Student: What is the target, and where is the site?

Tutor: It is a DUF3783 domain-containing protein from Clostridiaceae, and the site spans helices, strands and connecting loops. Nothing here is measured: structures and effects on binding are all computed.

Student: The target sequence is: MSLQNSKTILMYGFSKNDEKIVKGAGRQFNVDGFKIIKDHMTEMKIKDILSGDLEKELREQDTGYFLNEKVILFNNLTDRQISGIMRELKVKMNSMPILAVVTKTSINWSFGYLLSHLLQERAWFEKNKGIST

The starting minibinder, our first parent, is: MPEEREVLLRVVNEEGDELIVELIPTEDPDLVRLRLTFEIREPDGRVRRIVFKLLVPREDVEDVVRLARLIAQFGEYDRFPFGAFEHEVEEE

In silico complex, binder last:
């Protein structure tokens, strides 16, 4: 079995209290796999973060940067699990983070590269939304 | 292969917003276009339409549909980006 098939919630940019909220929501819906993405890990591939590759993490230690965003990535969760977790987070958190699923394409990207794509899309949407407002 | 449009998902959330997800084949059997149409009911009674046109590997279709469902369910249209895929966005 591949760790790419593990049911895992990846978290970036949360306070310790908010991490506990996300983990609690995950466990309520039978998800026990959690990975905390730290700033030094932003150039690590998602698949290597999921595997817990400490050798690659140490190699990337001086390449990371701060991204001032709250992000949740869902890996291999069912629709029911994701929906349940999101409902809990909407009740318990003041604002929703960026939410995405890990895909067969993005699992091979670094977290930083993935997030840059997510932010570009949001900026593009906000540019068009601002024009219409 | 003739262009055939298949509706993969049609949902309405509690706020009355509607999402339609359509799959449109391409010349490459491993790539499809997904057309995601969000119809958003504004408090003043206006309806806004936002259309995402994505080019997606066929193997990622289920993940994109899942993401679209999440966006529609929570009304967070700018929090669930599709930036992992080539895309266009339109607003009516």
């Amino acid at each position: 079995m591949s760790l790419q098939n593990s049911k895992t919630i990846l978290m970036y940019g949360f306070s310790k209290n908010d991490e506990k909220i996300v983990k609690g929501a995950g466990r309520q819906f039978n998800v026990d796999g959690f990975k905390i993405i730290k700033d030094h890990m932003t150039e690590m591939k998602i698949k290597d973060i999921l595997s817990g590759d400490l050798e690659k993490e140490l190699r990337e230690q001086d390449t990371g940067y701060f991204l001032n965003e709250k992000v949740i990535l869902f890996n291999n969760l069912t629709d029911r699990q994701i929906s349940g977790i999101m409902r809990e987070l909407k009740v318990k958190m003041n604002s929703m983070p960026i939410l995405a699923v890990v895909t067969k394409t993005s699992i091979n990207w670094s977290f930083g590269y993935l997030l840059s794509h997510l932010l570009q899309e949001r900026a593009w949407f906000e540019k068009n939304k601002g024009i219409s407002t | 292969m003739p262009e055939e449009r298949e509706v993969l998902l049609r949902v309405v959330n509690e706020e009355g917003d509607e999402l339609i997800v359509e799959l449109i084949p391409t010349e490459d059997p491993d790539l499809v276009r997904l057309r995601l149409t969000f119809e958003i009911r504004e408090p003043d009674g206006r309806v806004r339409r936002i259309v995402f046109k994505l080019l997606v590997p066929r193997e990622d279709v289920e993940d994109v549909v899942r993401l679209a469902r999440l966006i529609a369910q929570f009304g967070e249209y700018d929090r669930f980006p599709f930036g992992a895929f080539e895309h266009e966005v339109e607003e009516e």

Does D63->W in the binder's helix, with F80->K in its loop, weaken binding?

Tutor: The parent has no reliable pose, so the old contacts are unknown. Yes, weaker binding is predicted. The mutant cannot be placed either, and neither substitution can be singled out.

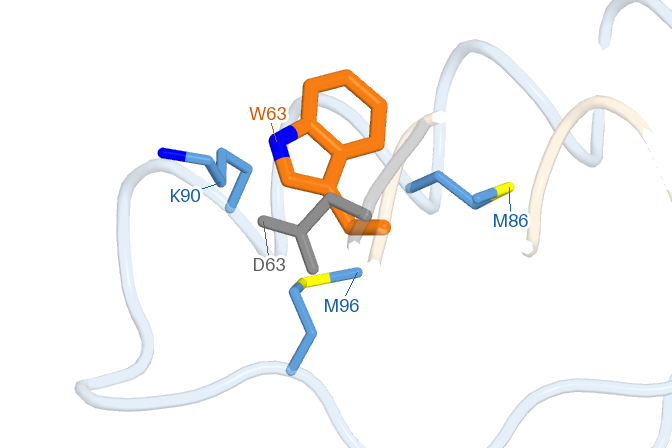
D63->W overlaid, with the old side chain gray, the new one orange, and target M86, K90 and M96 blue. The close-ups each come from a single predicted structure, whose polar contacts are dashed; the text goes by what most predictions agree on, which may be fewer bonds.

Student: Should I expect D60->Y, in the same helix, to change binding?

Tutor: Yes, for the worse, in the prediction. An aromatic ring replaces a small acid, but no trustworthy pose explains the loss.

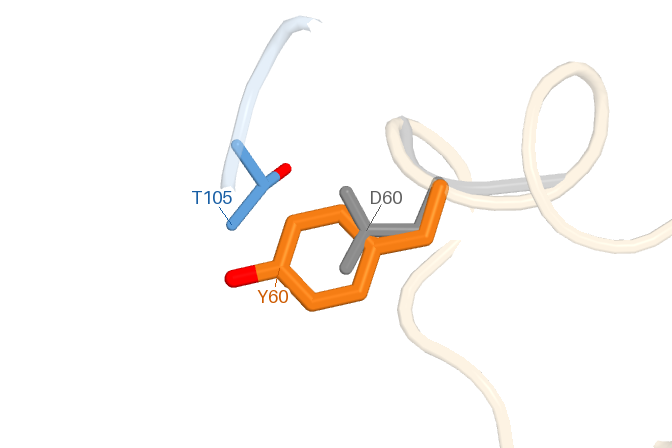
D60->Y overlaid, with target T105.

Student: Is binding lower or higher after D63->F alone?

Tutor: It is predicted lower, again without a settled pose. Both mutants with an aromatic here rank below the parent.

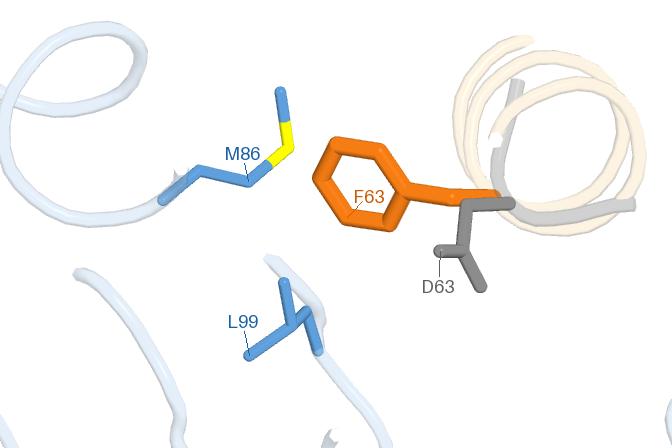
D63->F overlaid, with target M86 and L99.

Student: Might R66->H in the helix, plus F82->R in the loop, bind more poorly?

Tutor: Yes, poorer binding is expected. The pair moves a positive charge and removes a hydrophobic ring, but the contacts remain unknown.

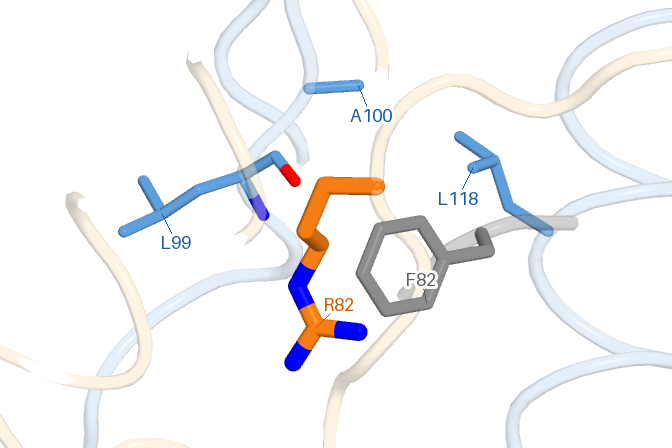
F82->R overlaid, with target L99, A100 and L118.

Student: What's F82->K likely to do by itself?

Tutor: Diminish predicted binding. Placement is still uncertain, though this position may prefer a ring to a positive charge.

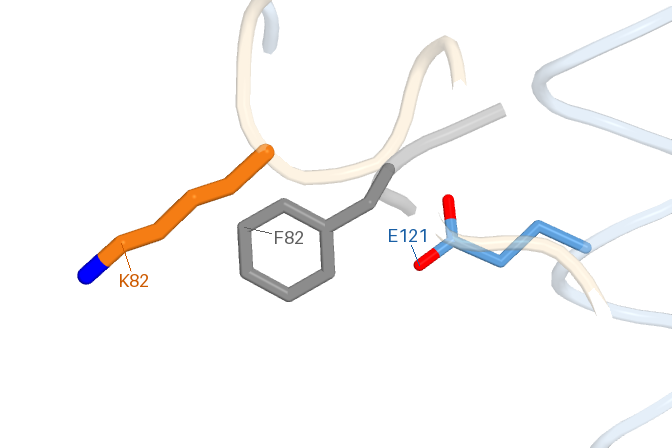
F82->K, with target E121.

Student: Does D60->L make a weaker binder?

Tutor: Yes, as modelled, with no dependable pose. Leucine, like tyrosine, removes the acid, which may be what matters.

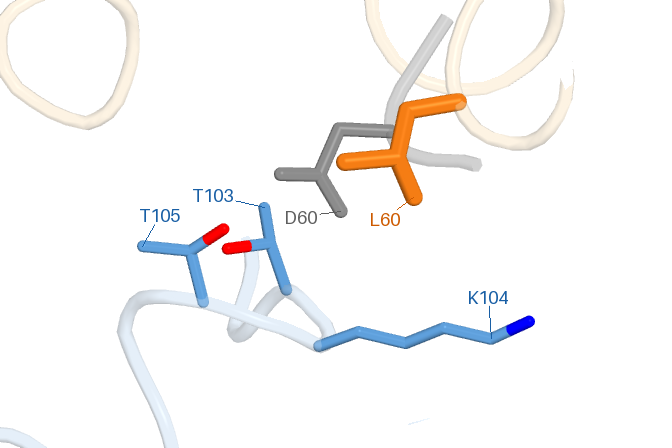
D60->L, with target T103, K104 and T105.

Student: Should F74->N in the helix, with F85->H in the last strand, leave binding intact or change it?

Tutor: Change it for the better, by prediction, and this mutant becomes the parent. A clear pose emerges: binder N74 hydrogen-bonds to target S83, rests against M86 and makes a backbone hydrogen bond to K90. Binder H85 only grazes target W109 and H117. A small amide plausibly suits the polar serine, but either substitution could be responsible.

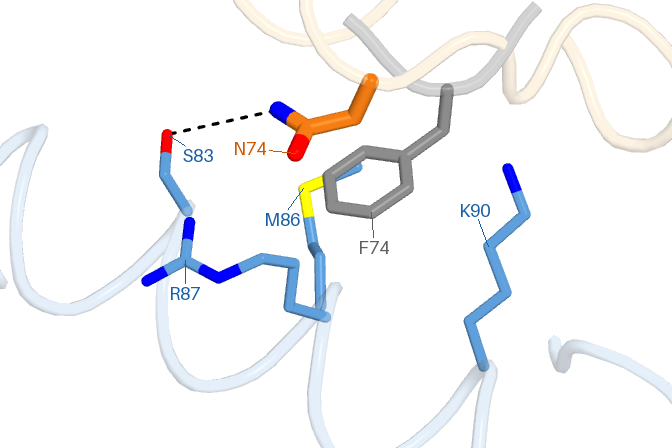
F74->N, with target S83, M86, R87 and K90.

Student: Binder loop residue D78 just brushes target R122. Is binding lower or higher after D78->V?

Tutor: Neither; the prediction is essentially the same, so the parent stays. Valine meets target F125, and binder R79 no longer sits near the like charge of target R122. Losing the acid may offset those gains.

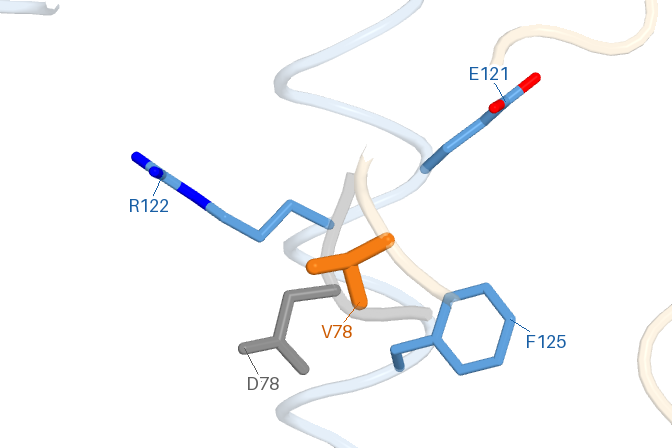
D78->V overlaid, with target E121, R122 and F125.

Student: In that loop, E76 touches target M86 and salt-bridges to K90, while binder P81 lies against target I98 and L118. Might E76->K with P81->D bind more poorly?

Tutor: Yes, poorer binding is expected, and the pose becomes uncertain. Lysine may repel target K90, and aspartate brings charge to a hydrophobic patch; either could do the damage.

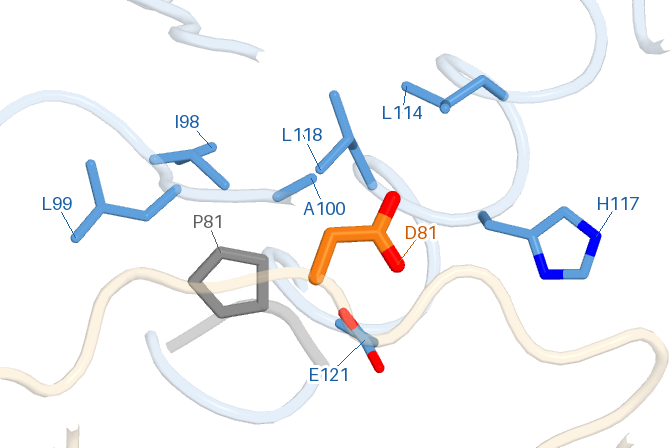
P81->D, with target residues including I98, L99, L118 and E121.

Student: Binder R79 leans on target M96 and I98, near the positive R122. What's R79->E likely to do?

Tutor: Diminish binding, by prediction, leaving no reliable pose. Charge reversal looks attractive, but an acid may sit poorly beside those hydrophobic residues.

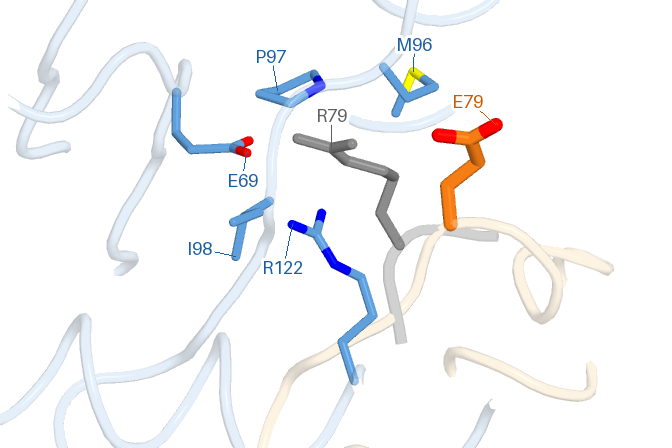
R79->E overlaid, with target E69, M96, P97, I98 and R122.

Student: Does P81->A, replacing that proline against target I98 and L118, weaken binding?

Tutor: No, it is predicted stronger, and is carried forward. Binder A81 forms a backbone-to-backbone hydrogen bond with target L99 and contacts L118 and E121. Unlike proline, alanine has a backbone NH, which probably helps it pair with the target's strand without adding aspartate's charge. Elsewhere, binder P57 reaches target T105, and binder D60 gains hydrogen bonds to target T103 and the T105 backbone.

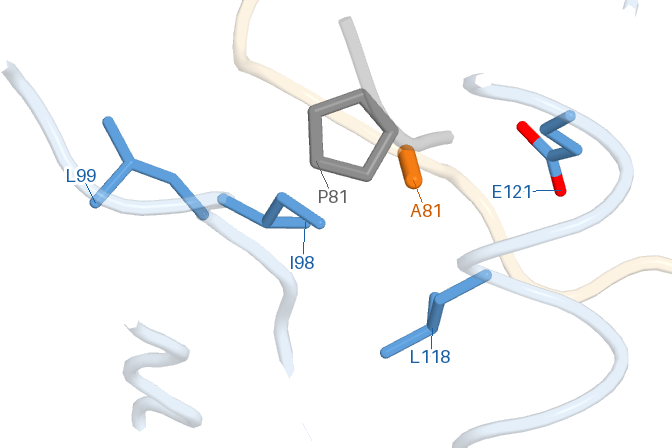
P81->A, with target I98, L99, L118 and E121.

Student: E59, on the binder's helix, hydrogen-bonds to target T105. Should I expect E59->A to leave binding intact?

Tutor: Yes, intact in the prediction, and the parent is retained. Alanine only skims target K104 and T105, while binder H87 picks up target W124. That hydrogen bond seems dispensable.

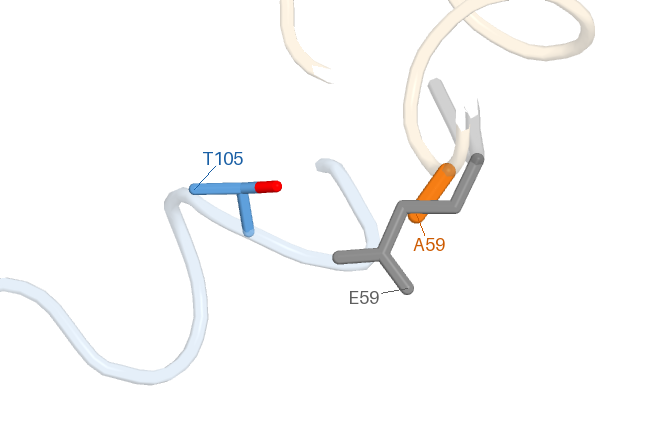
E59->A, with target T105.

Student: Its neighbour D60 hydrogen-bonds to target T103 and to T105's side chain and backbone. Is binding lower or higher after D60->N?

Tutor: Lower, as computed. Asparagine keeps only a hydrogen bond to T105. Binder P57 loses that threonine, and binder D78 approaches the like charge of target E126. The network probably needs aspartate's two accepting oxygens, which tyrosine and leucine also lack.

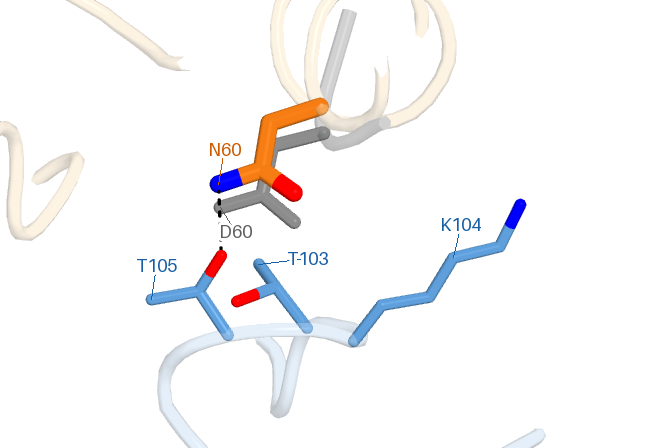
D60->N, with target T103, K104 and T105.

Student: H87, on the binder's last strand, touches target Q120 and E121 and hydrogen-bonds to the E121 backbone. Might H87->R bind more poorly?

Tutor: No; similar binding is expected, so the parent stands. Arginine bonds to the Q120 backbone instead and still touches E121, apparently an even trade, although binder F80 and A81 also gain contact with target R122.

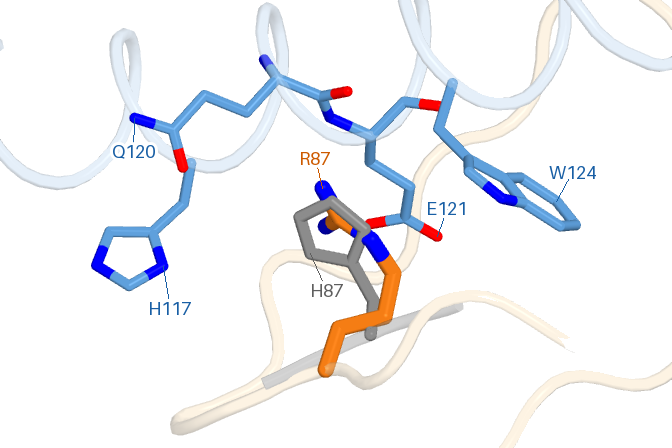
H87->R, with target H117, Q120, E121 and W124.

Student: Binder R79 now touches target M96 and pairs backbones with L99, still near R122. What's R79->A likely to do?

Tutor: Enhance predicted binding, giving a new parent. Alanine keeps the pairing and nestles against L99, while binder N74 gains a hydrogen bond to target R87. Relief of repulsion may help, but glutamate's poor showing suggests that being small and neutral matters too.

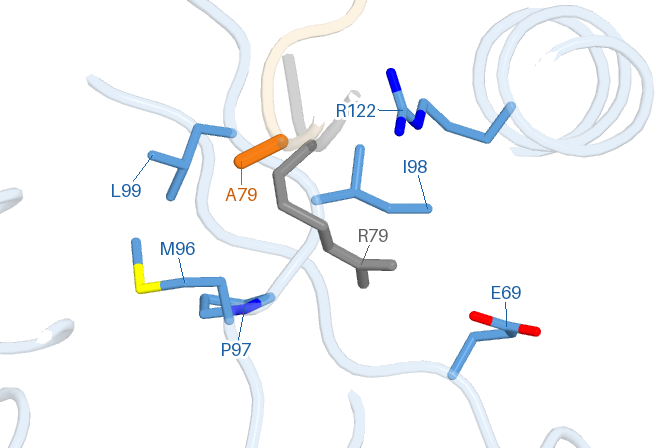
R79->A, with target residues including M96, L99 and R122.

Student: Binder helix residue L67 contacts target V101, and binder H87 lies against target Q120 and E121. Does L67->F with H87->V weaken binding?

Tutor: No, stronger binding is predicted, and both are kept. Binder F67 spans target L99, A100 and V101, and binder V87 retains target E121. In the binder's loop, E76 gains target M96, while A79 and F80 lose some packing. The larger ring may cover the hydrophobic strand better, but neither substitution appears alone.

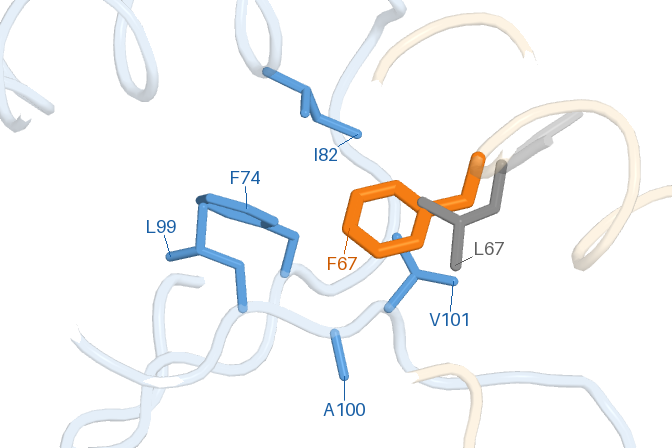
L67->F, with target F74, I82, L99, A100 and V101.

Student: Binder H85 now rests on target W109. Should H85->R leave binding intact or change it?

Tutor: Leave it intact, as modelled, so histidine stays. Arginine makes only glancing contact with target H117, suggesting that the tryptophan contact contributes little.

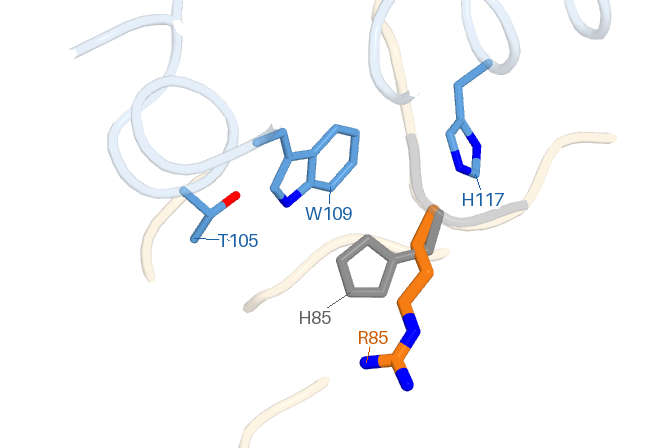
H85->R, with target T105, W109 and H117.

Student: Which design is best overall?

Tutor: The one carrying L67->F, F74->N, R79->A, P81->A, F85->H and H87->V. It is predicted to bind far better than the start, with a confidently modelled interface.

Its sequence is: MPEEREVLLRVVNEEGDELIVELIPTEDPDLVRLRLTFEIREPDGRVRRIVFKLLVPREDVEDVVRFARLIAQNGEYDAFAFGAHEVEVEEE

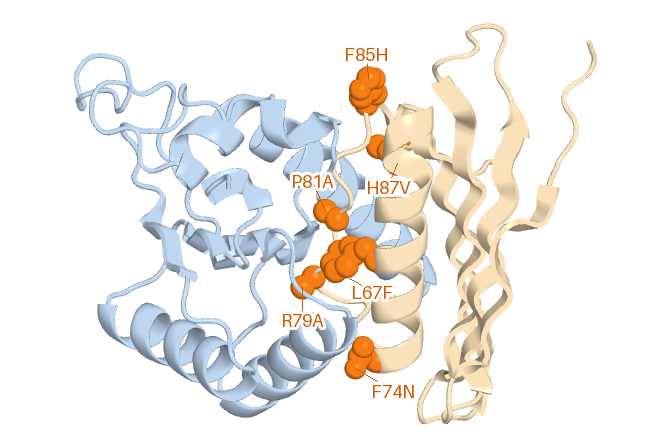
The final complex, with the target pale blue, the binder pale orange and substituted side chains as orange spheres.

Student: What does this target want from a binder?

Tutor: The predictions favor small, neutral residues at binder positions 79 and 81, whose backbones pair with target L99. Beside them goes a hydrophobic helix face: F67 over target L99 to V101, L70 on target I82, and I71 on target M86.

Polar anchors surround this core. Binder D60 holds the target's T103 to T105 loop, helped by binder D63, and binder N74 bonds to target S83 and R87. Salt bridges join binder R66 and R69 to target D79, and binder E76 to target K90. The support for F67 and N74 comes only from paired substitutions, while binder positions 59, 78, 85 and 87 appear tolerant.

The predictions argue against replacing the binder's D60, or placing aromatics at 63, an acid at 79 or a positive charge at 82. They also disfavor lysine at 76 combined with aspartate at 81.